# Substitutions in an antibody Fv against a Yoonia phage tail assembly chaperone

The starting design was an antibody Fv modelled against the phage tail assembly chaperone (TAC) from Yoonia. It lay across a target helix, with CDR-H3 reaching a strand near the N-terminus. All structures and binding effects here were computed, not measured.

Target: MISNVEFELNGTVYTMRISTNAQVRYQRAAGETFLTGLAAIEKSPSDTERLRRLVWAALSHIDGLNEDAAGDIMDELGIEAAIGKLSEAVAVAYPKAAADASGNGAGPAKMAPAKQ

Starting design: VH: EVQLVESGGSVVQPGRALRLSCAASGITFSNGVLYWVRQAPGKGLEWLGVIIAILNIIYYADSVKGRFTISRDNSKNTLYLQMNSLRIEDTAVYYCAKITYRRGKTVTKDMVWGQGTTVTVSS VL: QSVLTQPRSVSGSPGQSVTISCTGTSSDVGNFNLVSWYQQHPGKAPKFMIYDVSKRPSGVPDRFSGSKSGNTASLIISGLQAEDEADYYCSSNPYSSSAVFGGGTQLTVL

Predicted complex (target, then binder):
């Protein structure tokens, strides 16, 4: 069972979940798999279009919530917190399958996420 | 049985480097949110870095940015803190920590901390 | 950059309630429901007590609760017990490069 990761904005409780349907909706919209999109963010953290679509997919079980609404939620929650909540939803959905794409190549720390 | 253990703390002179390790058992560093935190003697807590593991995003506190580097070795389930150009004010107990999750209809969060490793920077 | 202001100390008697405040700005407290609270006994690592303003980790008793109004978050400890004597820290958005702890509040149980 996919567990919900919650957050609250302006009195409304939202839930993120990385369900099979969320992944299918992402793939149809983006033309890549959900996991491919996650890996691509690791390499290009400033890719706002991909990030919004990933966040949208996690929220897409909510009736009437489209990509623009997901963008508004990211702005209100804060982009760093939206990334954090998405990461937690992924961790809960894939406790062992969430792979480290670049951790073993570590030298100096990765650059901070791109600022908008 | 879930445990984080920091190591590598020692007494060093200013300007030197030191690498701390945080080894995990019963829990993985490949996902979730991870932290390094320090506490100077008699002082409060200070976040040093926030690690969004699945996306490999690392945020550093301004006080250590450019001097400290966080890395992971997922094959060893170990988080590292490389500290360069150490200063007297870096004297502290250093903790690693990880958010953990309890599944259910709605996720409940908890946090696992190590016991800390002590770094003393003195001339 | 950001500062979370806590009282240096509070005290209470066993069985009573105390409130520990944590005041920041709209950008670290007011606009987000992401404040956390930590308990630390002397010589020990911190313990996660409250997250997302008001949620409790497993094993934290319900006499610990949290709330927020405007730019001030509050930790409320009811039914005060001797083991509650510790330092308490609030913290801002845990996902941000601007995350900070408050200065800490020493709770004394008289």
């Amino acid at each position: 069972m996919i567990s919900n990761v919650e957050f609250e904005l302006n009195g409304t409780v939202y839930t993120m979940r990385i369900s099979t349907n969320a992944q299918v909706r992402y793939q149809r919209a983006a033309g890549e798999t959900f996991l491919t999109g996650l890996a691509a963010i690791e390499k290009s953290p400033s890719d706002t279009e991909r990030l919004r679509r990933l966040v949208w997919a996690a929220l897409s079980h909510i009736d009437g919530l489209n990509e623009d609404a997901a963008g508004d939620i990211m702005d209100e929650l804060g982009i760093e917190a939206a990334i954090g909540k998405l990461s937690e939803a992924v961790a809960v959905a894939y406790p062992k399958a969430a792979a480290d794409a670049s951790g073993n190549g570590a030298g100096p720390a990765k650059m901070a996420p791109a600022k908008q | 049985e879930v445990q984080l253990v920091e190591s590598g703390g020692s007494v060093v002179q200013p300007g030197r480097a030191l690498r701390l390790s945080c080894a995990a058992s019963g829990i993985t560093f490949s996902n979730g949110v991870l932290y390094w935190v320090r506490q100077a003697p008699g002082k409060g807590l200070e976040w040093l870095g926030v690690i969004i593991a699945i996306l490999n995003i690392i945020y550093y506190a301004d006080s250590v940015k450019g001097r400290f580097t966080i890395s992971r070795d997922n094959s060893k389930n170990t988080l590292y803190l490389q500290m360069n150009s150490l200063r007297i004010e870096d004297t502290a107990v250093y903790y690693c920590a990880k958010i953990t999750y309890r599944r259910g209809k709605t996720v409940t969060k908890d946090m696992v901390w190590g016991q800390g490793t002590t770094v003393t920077v003195s001339s | 950059q950001s500062v979370l202001t806590q009282p240096r100390s509070v005290s209470g008697s066993p069985g009573q309630s105390v409130t520990i405040s944590c005041t920041g700005t709209s950008s670290d407290v007011g606009n987000f429901n992401l404040v956390s609270w930590y308990q630390q006994h002397p010589g020990k690592a911190p313990k996660f007590m409250i997250y997302d303003v008001s949620k409790r980790p497993s094993g934290v008793p319900d006499r610990f609760s949290g709330s927020k109004s405007g730019n001030t978050a509050s930790l409320i400890i009811s039914g005060l017990q001797a083991e509650d004597e510790a330092d308490y820290y609030c913290s801002s958005n845990p996902y941000s490069s601007s995350a900070v702890f408050g200065g800490g509040t020493q709770l004394t149980v008289l």

Binder residues carry H: (heavy) or L: (light) and are numbered sequentially along each chain. Target residues have no prefix.

## H:T106S, L:K55R and L:Y95P

H:Thr106 hydrogen-bonded to Glu6, and L:Lys55 formed a salt bridge with it. L:Tyr95 lay against Ala81, Gly84, Lys85 and Glu88, hydrogen-bonding to the last. Predicted binding by this mutant trailed far behind the start. It could not be placed reliably, possibly because proline removed the ring's broad helix contact.

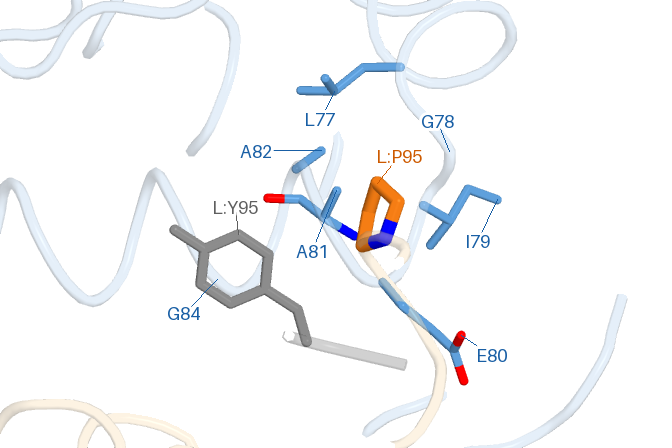
L:Y95P overlaid on the earlier pose near Glu80, Ala81 and Gly84, with the old side chain gray, the new orange and target residues blue. Throughout, dashed lines are the polar contacts of just the one model drawn; the text follows the consensus of the predictions, so the two can differ.

## H:R103K and H:G104L

H:Arg103 touched Val92 and Pro95 and hydrogen-bonded to the Val92 backbone, while the H:Gly104 backbone bonded to Ser3. With these substitutions, binding would be expected to suffer. Both new residues only grazed the target, the pose shifted, and neighbouring hydrogen bonds to Asn4 and Glu6 disappeared. The loop may have needed arginine's reach or glycine's flexibility.

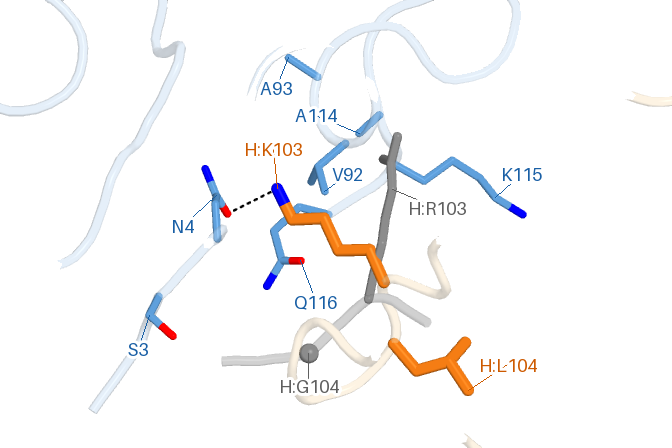
H:R103K and H:G104L with Ser3, Asn4, Val92 and Gln116.

## H:L55K, H:V107A and L:Y95F

H:Leu55 touched Leu38 and Ile41, H:Val107 touched Ser3, Val5 and Val92, and L:Tyr95 bonded to Glu88. Against the running best, the mutant was predicted to be a much poorer binder. In a shifted pose, H:Lys55 reached Ile41, Pro45 and Ile83, but H:Ala107 kept only a backbone bond to Asn4 and L:Phe95 lost Glu88. Reduced packing and the missing hydroxyl may both have mattered.

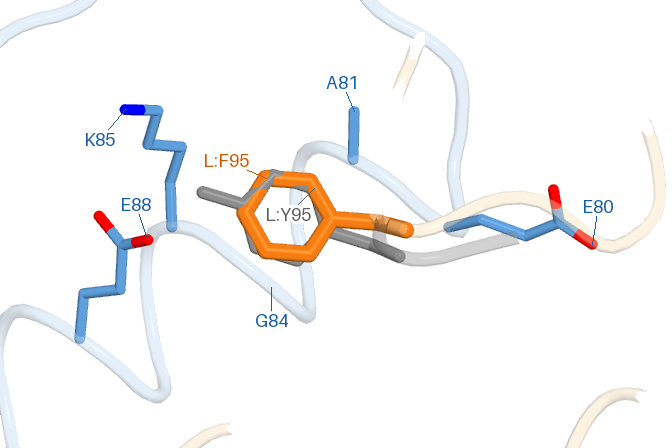
L:Y95F with Ala81, Gly84, Lys85 and Glu88.

## H:V33L, H:I54L and L:Y95I

H:Val33 grazed Glu88, H:Ile54 rested on Ser87, and L:Tyr95 spanned the helix face. The computed consequence for complex formation was a large loss. H:Leu33 made little contact, H:Leu54 moved to Val90 and Ala91, and L:Ile95 retained only Gly84. A short, branched side chain probably could not replace the tyrosine.

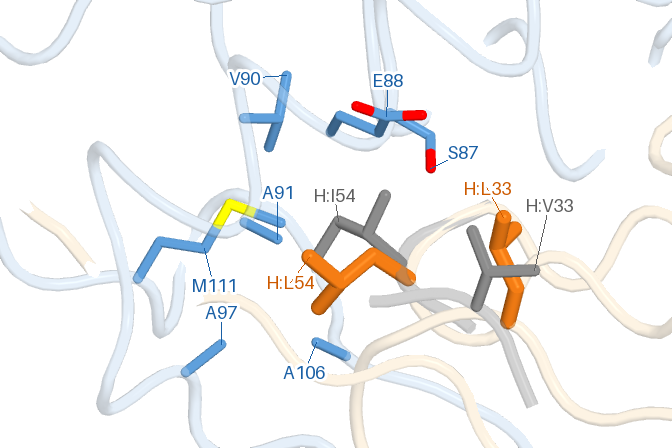
H:I54L and H:V33L with Ser87, Glu88, Val90 and Ala91.

## H:Y101R, H:V107Y and L:F32L

H:Tyr101 contacted Glu88, Ala91 and Val92, H:Val107 sat between the strand and Val92, and L:Phe32 touched Leu77. For predicted binding, the combination was beneficial, and it became the running best.

H:Arg101 formed a salt bridge with Glu88, although near the like-charged Lys85. H:Tyr107 touched Val92, and L:Leu32 kept Leu77. The pose shifted, trading backbone bonds at Ser3 and Asn4 for bonds between H:Gly32 and Ser87. Closer seating on the helix may explain the gain, which no single substitution could claim.

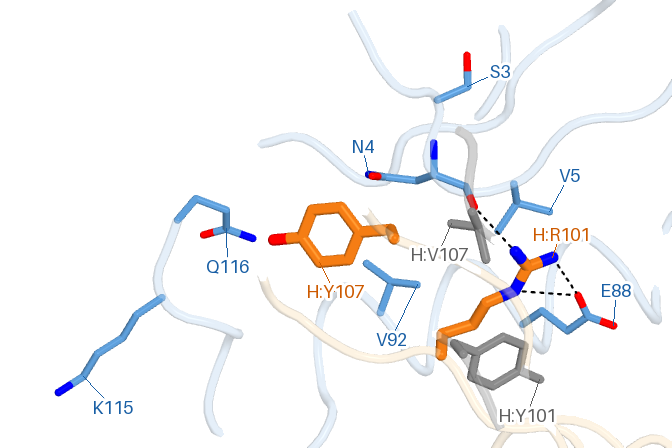
H:Y101R and H:V107Y with Val5, Glu88 and Val92.

## H:Y59H and H:R101Y

H:Tyr59 leaned on Glu80, while H:Arg101 paired with Glu88 near Lys85. Modelled binding surpassed that of the running best, and both substitutions were kept. H:His59 added a hydrogen bond to Glu80. The restored H:Tyr101 packed against Val5, Glu88 and Val92 and bonded to Glu88, plausibly satisfying the carboxylate without repelling Lys85.

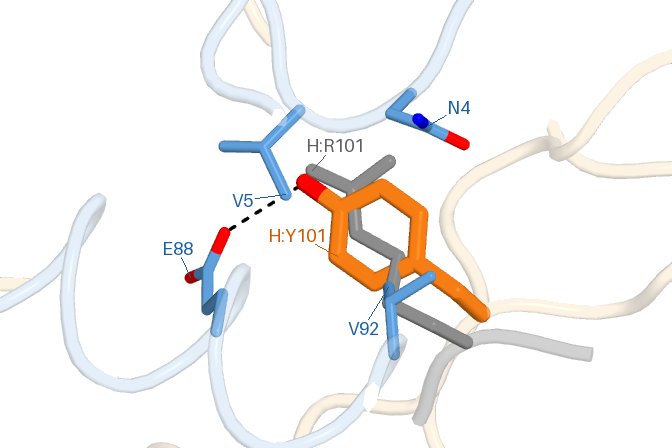
H:R101Y with Val5, Glu88 and Val92.

## H:S30R, H:G32L and L:S96G

H:Ser30 had no stable contact, the H:Gly32 backbone bonded to Ser87, and L:Ser96 bonded to Glu80. These substitutions would be expected to compromise binding severely. No dependable pose emerged. Leucine may have crowded a spot where glycine let the backbone approach the helix.

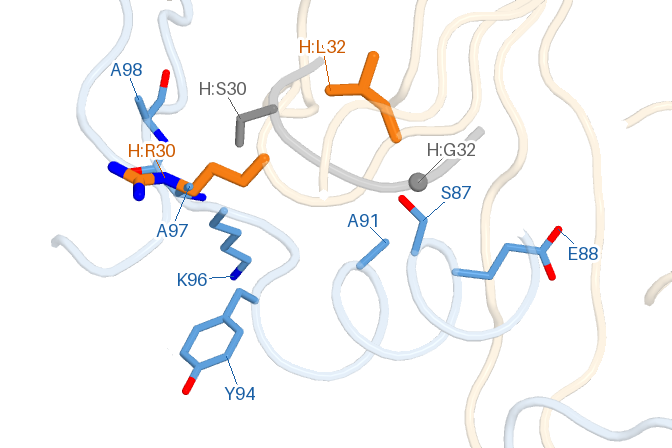
H:S30R and H:G32L overlaid on the earlier pose near Ser87, Ala91 and Lys96.

## H:I54P, H:Y101K and H:Y107F

H:Ile54 touched Leu86, Ser87 and Val90, with a backbone bond to Ser87. H:Tyr101 bonded to Glu88, and H:Tyr107 touched Asn4 and Val92. The prediction was a far poorer binder than the running best. H:Pro54 met Leu38 and Val90, H:Lys101 kept only Val92, and H:Phe107 met Ser3 and Val92. The shifted pose lost bonds to Glu80, Ser87 and Glu88, perhaps partly because proline lacks a backbone NH.

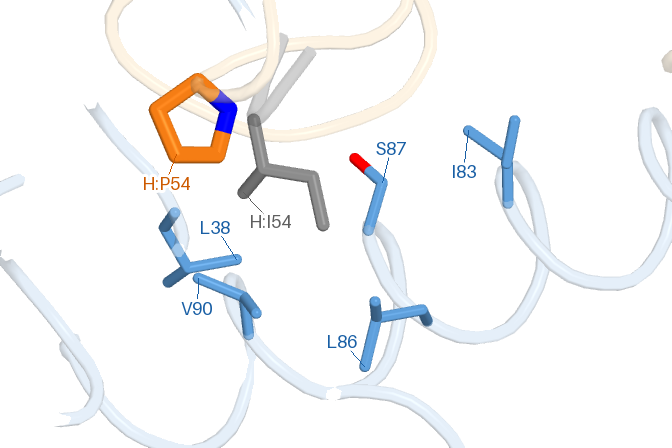
H:I54P with Leu38, Leu86, Ser87 and Val90.

## H:N31G and L:L32F

H:Asn31 lay against Val90 and Ala91 and bonded to the Tyr94 backbone, while L:Leu32 touched Leu77. The modelled result was a large loss in binding. The pose moved and H:Gly31 scarcely reached the helix, whereas L:Phe32 kept Leu77. Losing the asparagine's contacts was a plausible cause, though phenylalanine's bulk could have contributed.

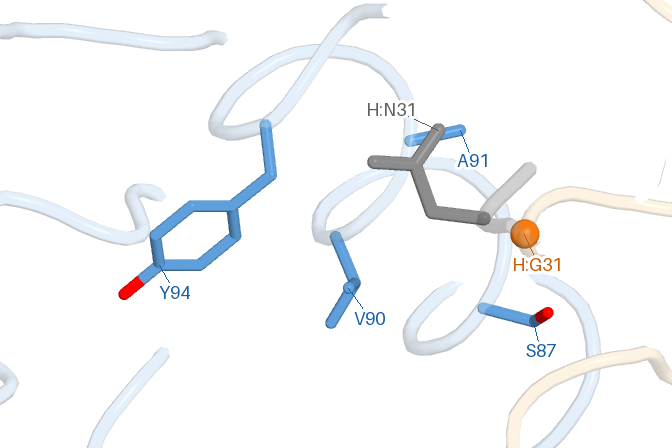
H:N31G with Ser87, Val90, Ala91 and Tyr94.

## H:L55A and H:Y107M

H:Leu55 contacted Ile41, Pro45 and Ile83, and H:Tyr107 contacted Asn4 and Val92. As far as computed binding went, the pair was beneficial, and it was carried forward.

H:Ala55 only brushed the target, H:Met107 kept Asn4, and L:Ser96 lost its Glu80 bond. However, H:Ile52 gained packing on Glu80, and H:Ile54 gained a backbone bond with Glu42. The smaller alanine may have let CDR-H2 settle closer.

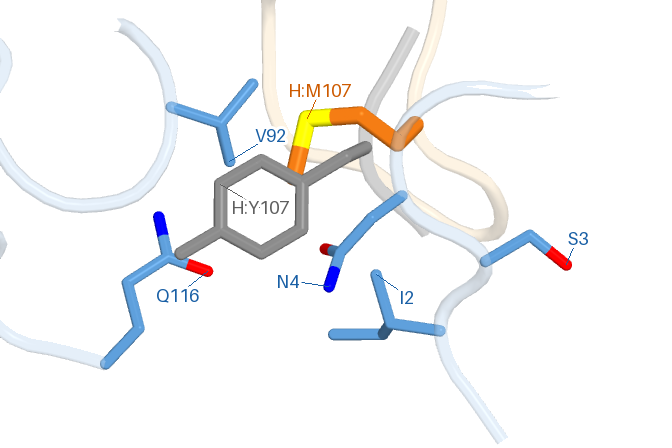
H:Y107M with Ser3, Asn4 and Val92.

## H:G26E and L:Y95P

H:Gly26 grazed Lys96, and L:Tyr95 still covered the helix from Ala81 to Glu88. Predicted binding fell far short of the running best. H:Glu26 found no lasting partner, and L:Pro95 merely brushed Lys43 in a shifted pose lacking the salt bridge from L:Asp52 to Lys85. This again suggested that the tyrosine anchored the light chain.

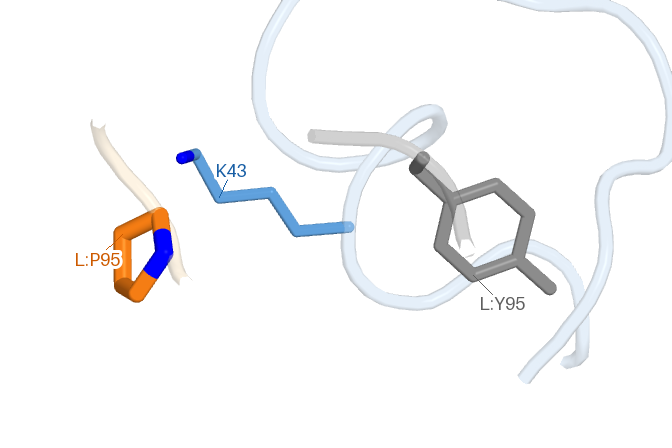
L:Y95P near Lys43, with the old binder overlaid on the new pose.

## H:I52F and L:L32I

H:Ile52 sat against Glu80, Ile83 and Gly84, and L:Leu32 against Leu77. With both replaced, binding would be expected to weaken greatly. The new residues kept the same partners, so their own contacts did not explain the result. Other contacts came and went, and the losses included the H:Ile54 bond to Glu42.

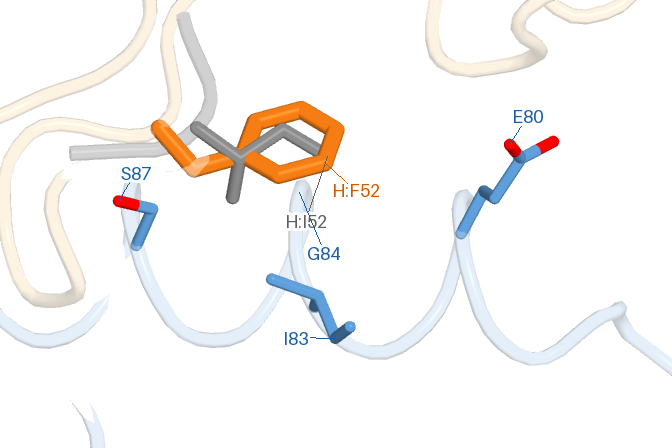
H:I52F with Glu80, Ile83 and Gly84.

## H:Y101D, L:D52G and L:Y95F

Both tyrosines hydrogen-bonded to Glu88, and L:Asp52 paired with Lys85. Against the running best, this mutant was predicted to bind far more weakly. Its placement was uncertain. It probably suffered from losing those polar partners while bringing a negative charge near Glu88.

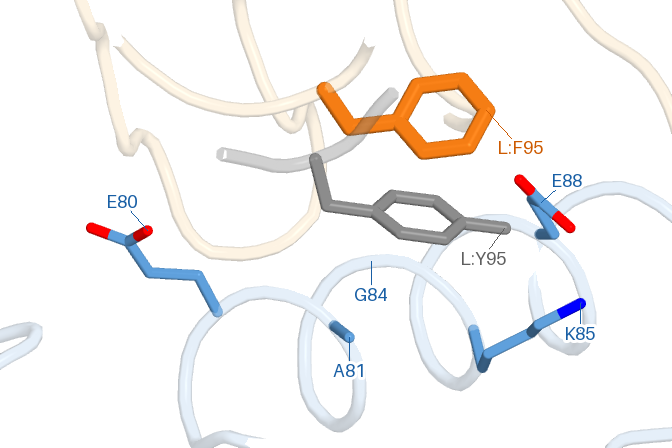
L:Y95F overlaid on the earlier pose near Gly84, Lys85 and Glu88.

## H:A53I and L:L32F

H:Ala53 lightly touched Glu42 and Ser87, and L:Leu32 rested on Leu77. The predicted effect on complex formation was a large loss. H:Ile53 only grazed Ser87 and L:Phe32 kept Leu77, but CDR-H1 lost contacts with Ser87, Val90 and Lys96. Extra bulk at either position may have unsettled the fit.

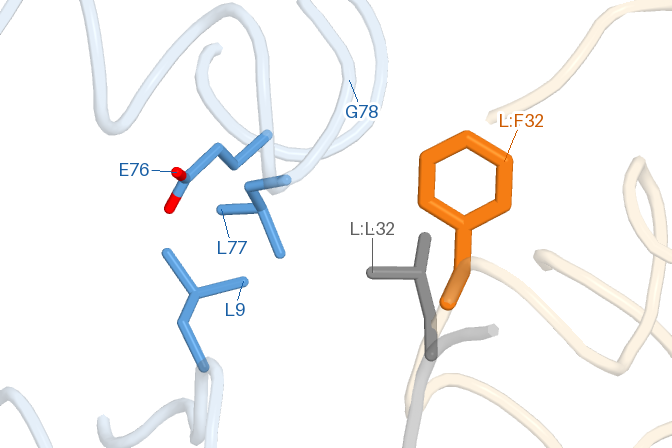
L:L32F with Leu9, Glu76 and Leu77.

## The overall best design

The best design carried H:L55A, H:Y59H, H:V107M and L:F32L. It had a confidently modelled interface and was predicted to bind far better than the start.

Final design: VH: EVQLVESGGSVVQPGRALRLSCAASGITFSNGVLYWVRQAPGKGLEWLGVIIAIANIIHYADSVKGRFTISRDNSKNTLYLQMNSLRIEDTAVYYCAKITYRRGKTMTKDMVWGQGTTVTVSS VL: QSVLTQPRSVSGSPGQSVTISCTGTSSDVGNLNLVSWYQQHPGKAPKFMIYDVSKRPSGVPDRFSGSKSGNTASLIISGLQAEDEADYYCSSNPYSSSAVFGGGTQLTVL

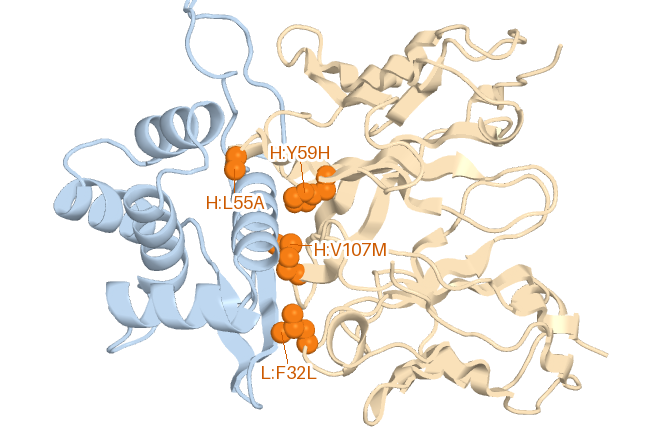
The final complex, with the target pale blue, the binder pale orange and side chains differing from the start as orange spheres.

## What the target wanted

The predictions favored close coverage of the helix from Glu80 to Val92. Tyrosines at L:95 and H:101 combined ring packing with hydrogen bonds to Glu88. H:Asn31 and H:Gly32 supplied an amide and a close backbone approach, and H:Ile52 and H:Ile54 supplied aliphatic packing. H:His59, L:Asp52 and L:Lys55 complemented Glu80, Lys85 and Glu6, respectively. The favored combination also had a small residue at H:55, methionine at H:107 and leucine at L:32.

The predictions disfavored mutants that replaced L:Tyr95, enlarged H:32, H:52 or H:53, stripped the H:31 side chain or put proline at H:54. Lysine and aspartate at H:101 appeared in poorer mutants, whereas arginine appeared in an improved one. Every mutant combined substitutions, so these preferences for individual positions remain inferences.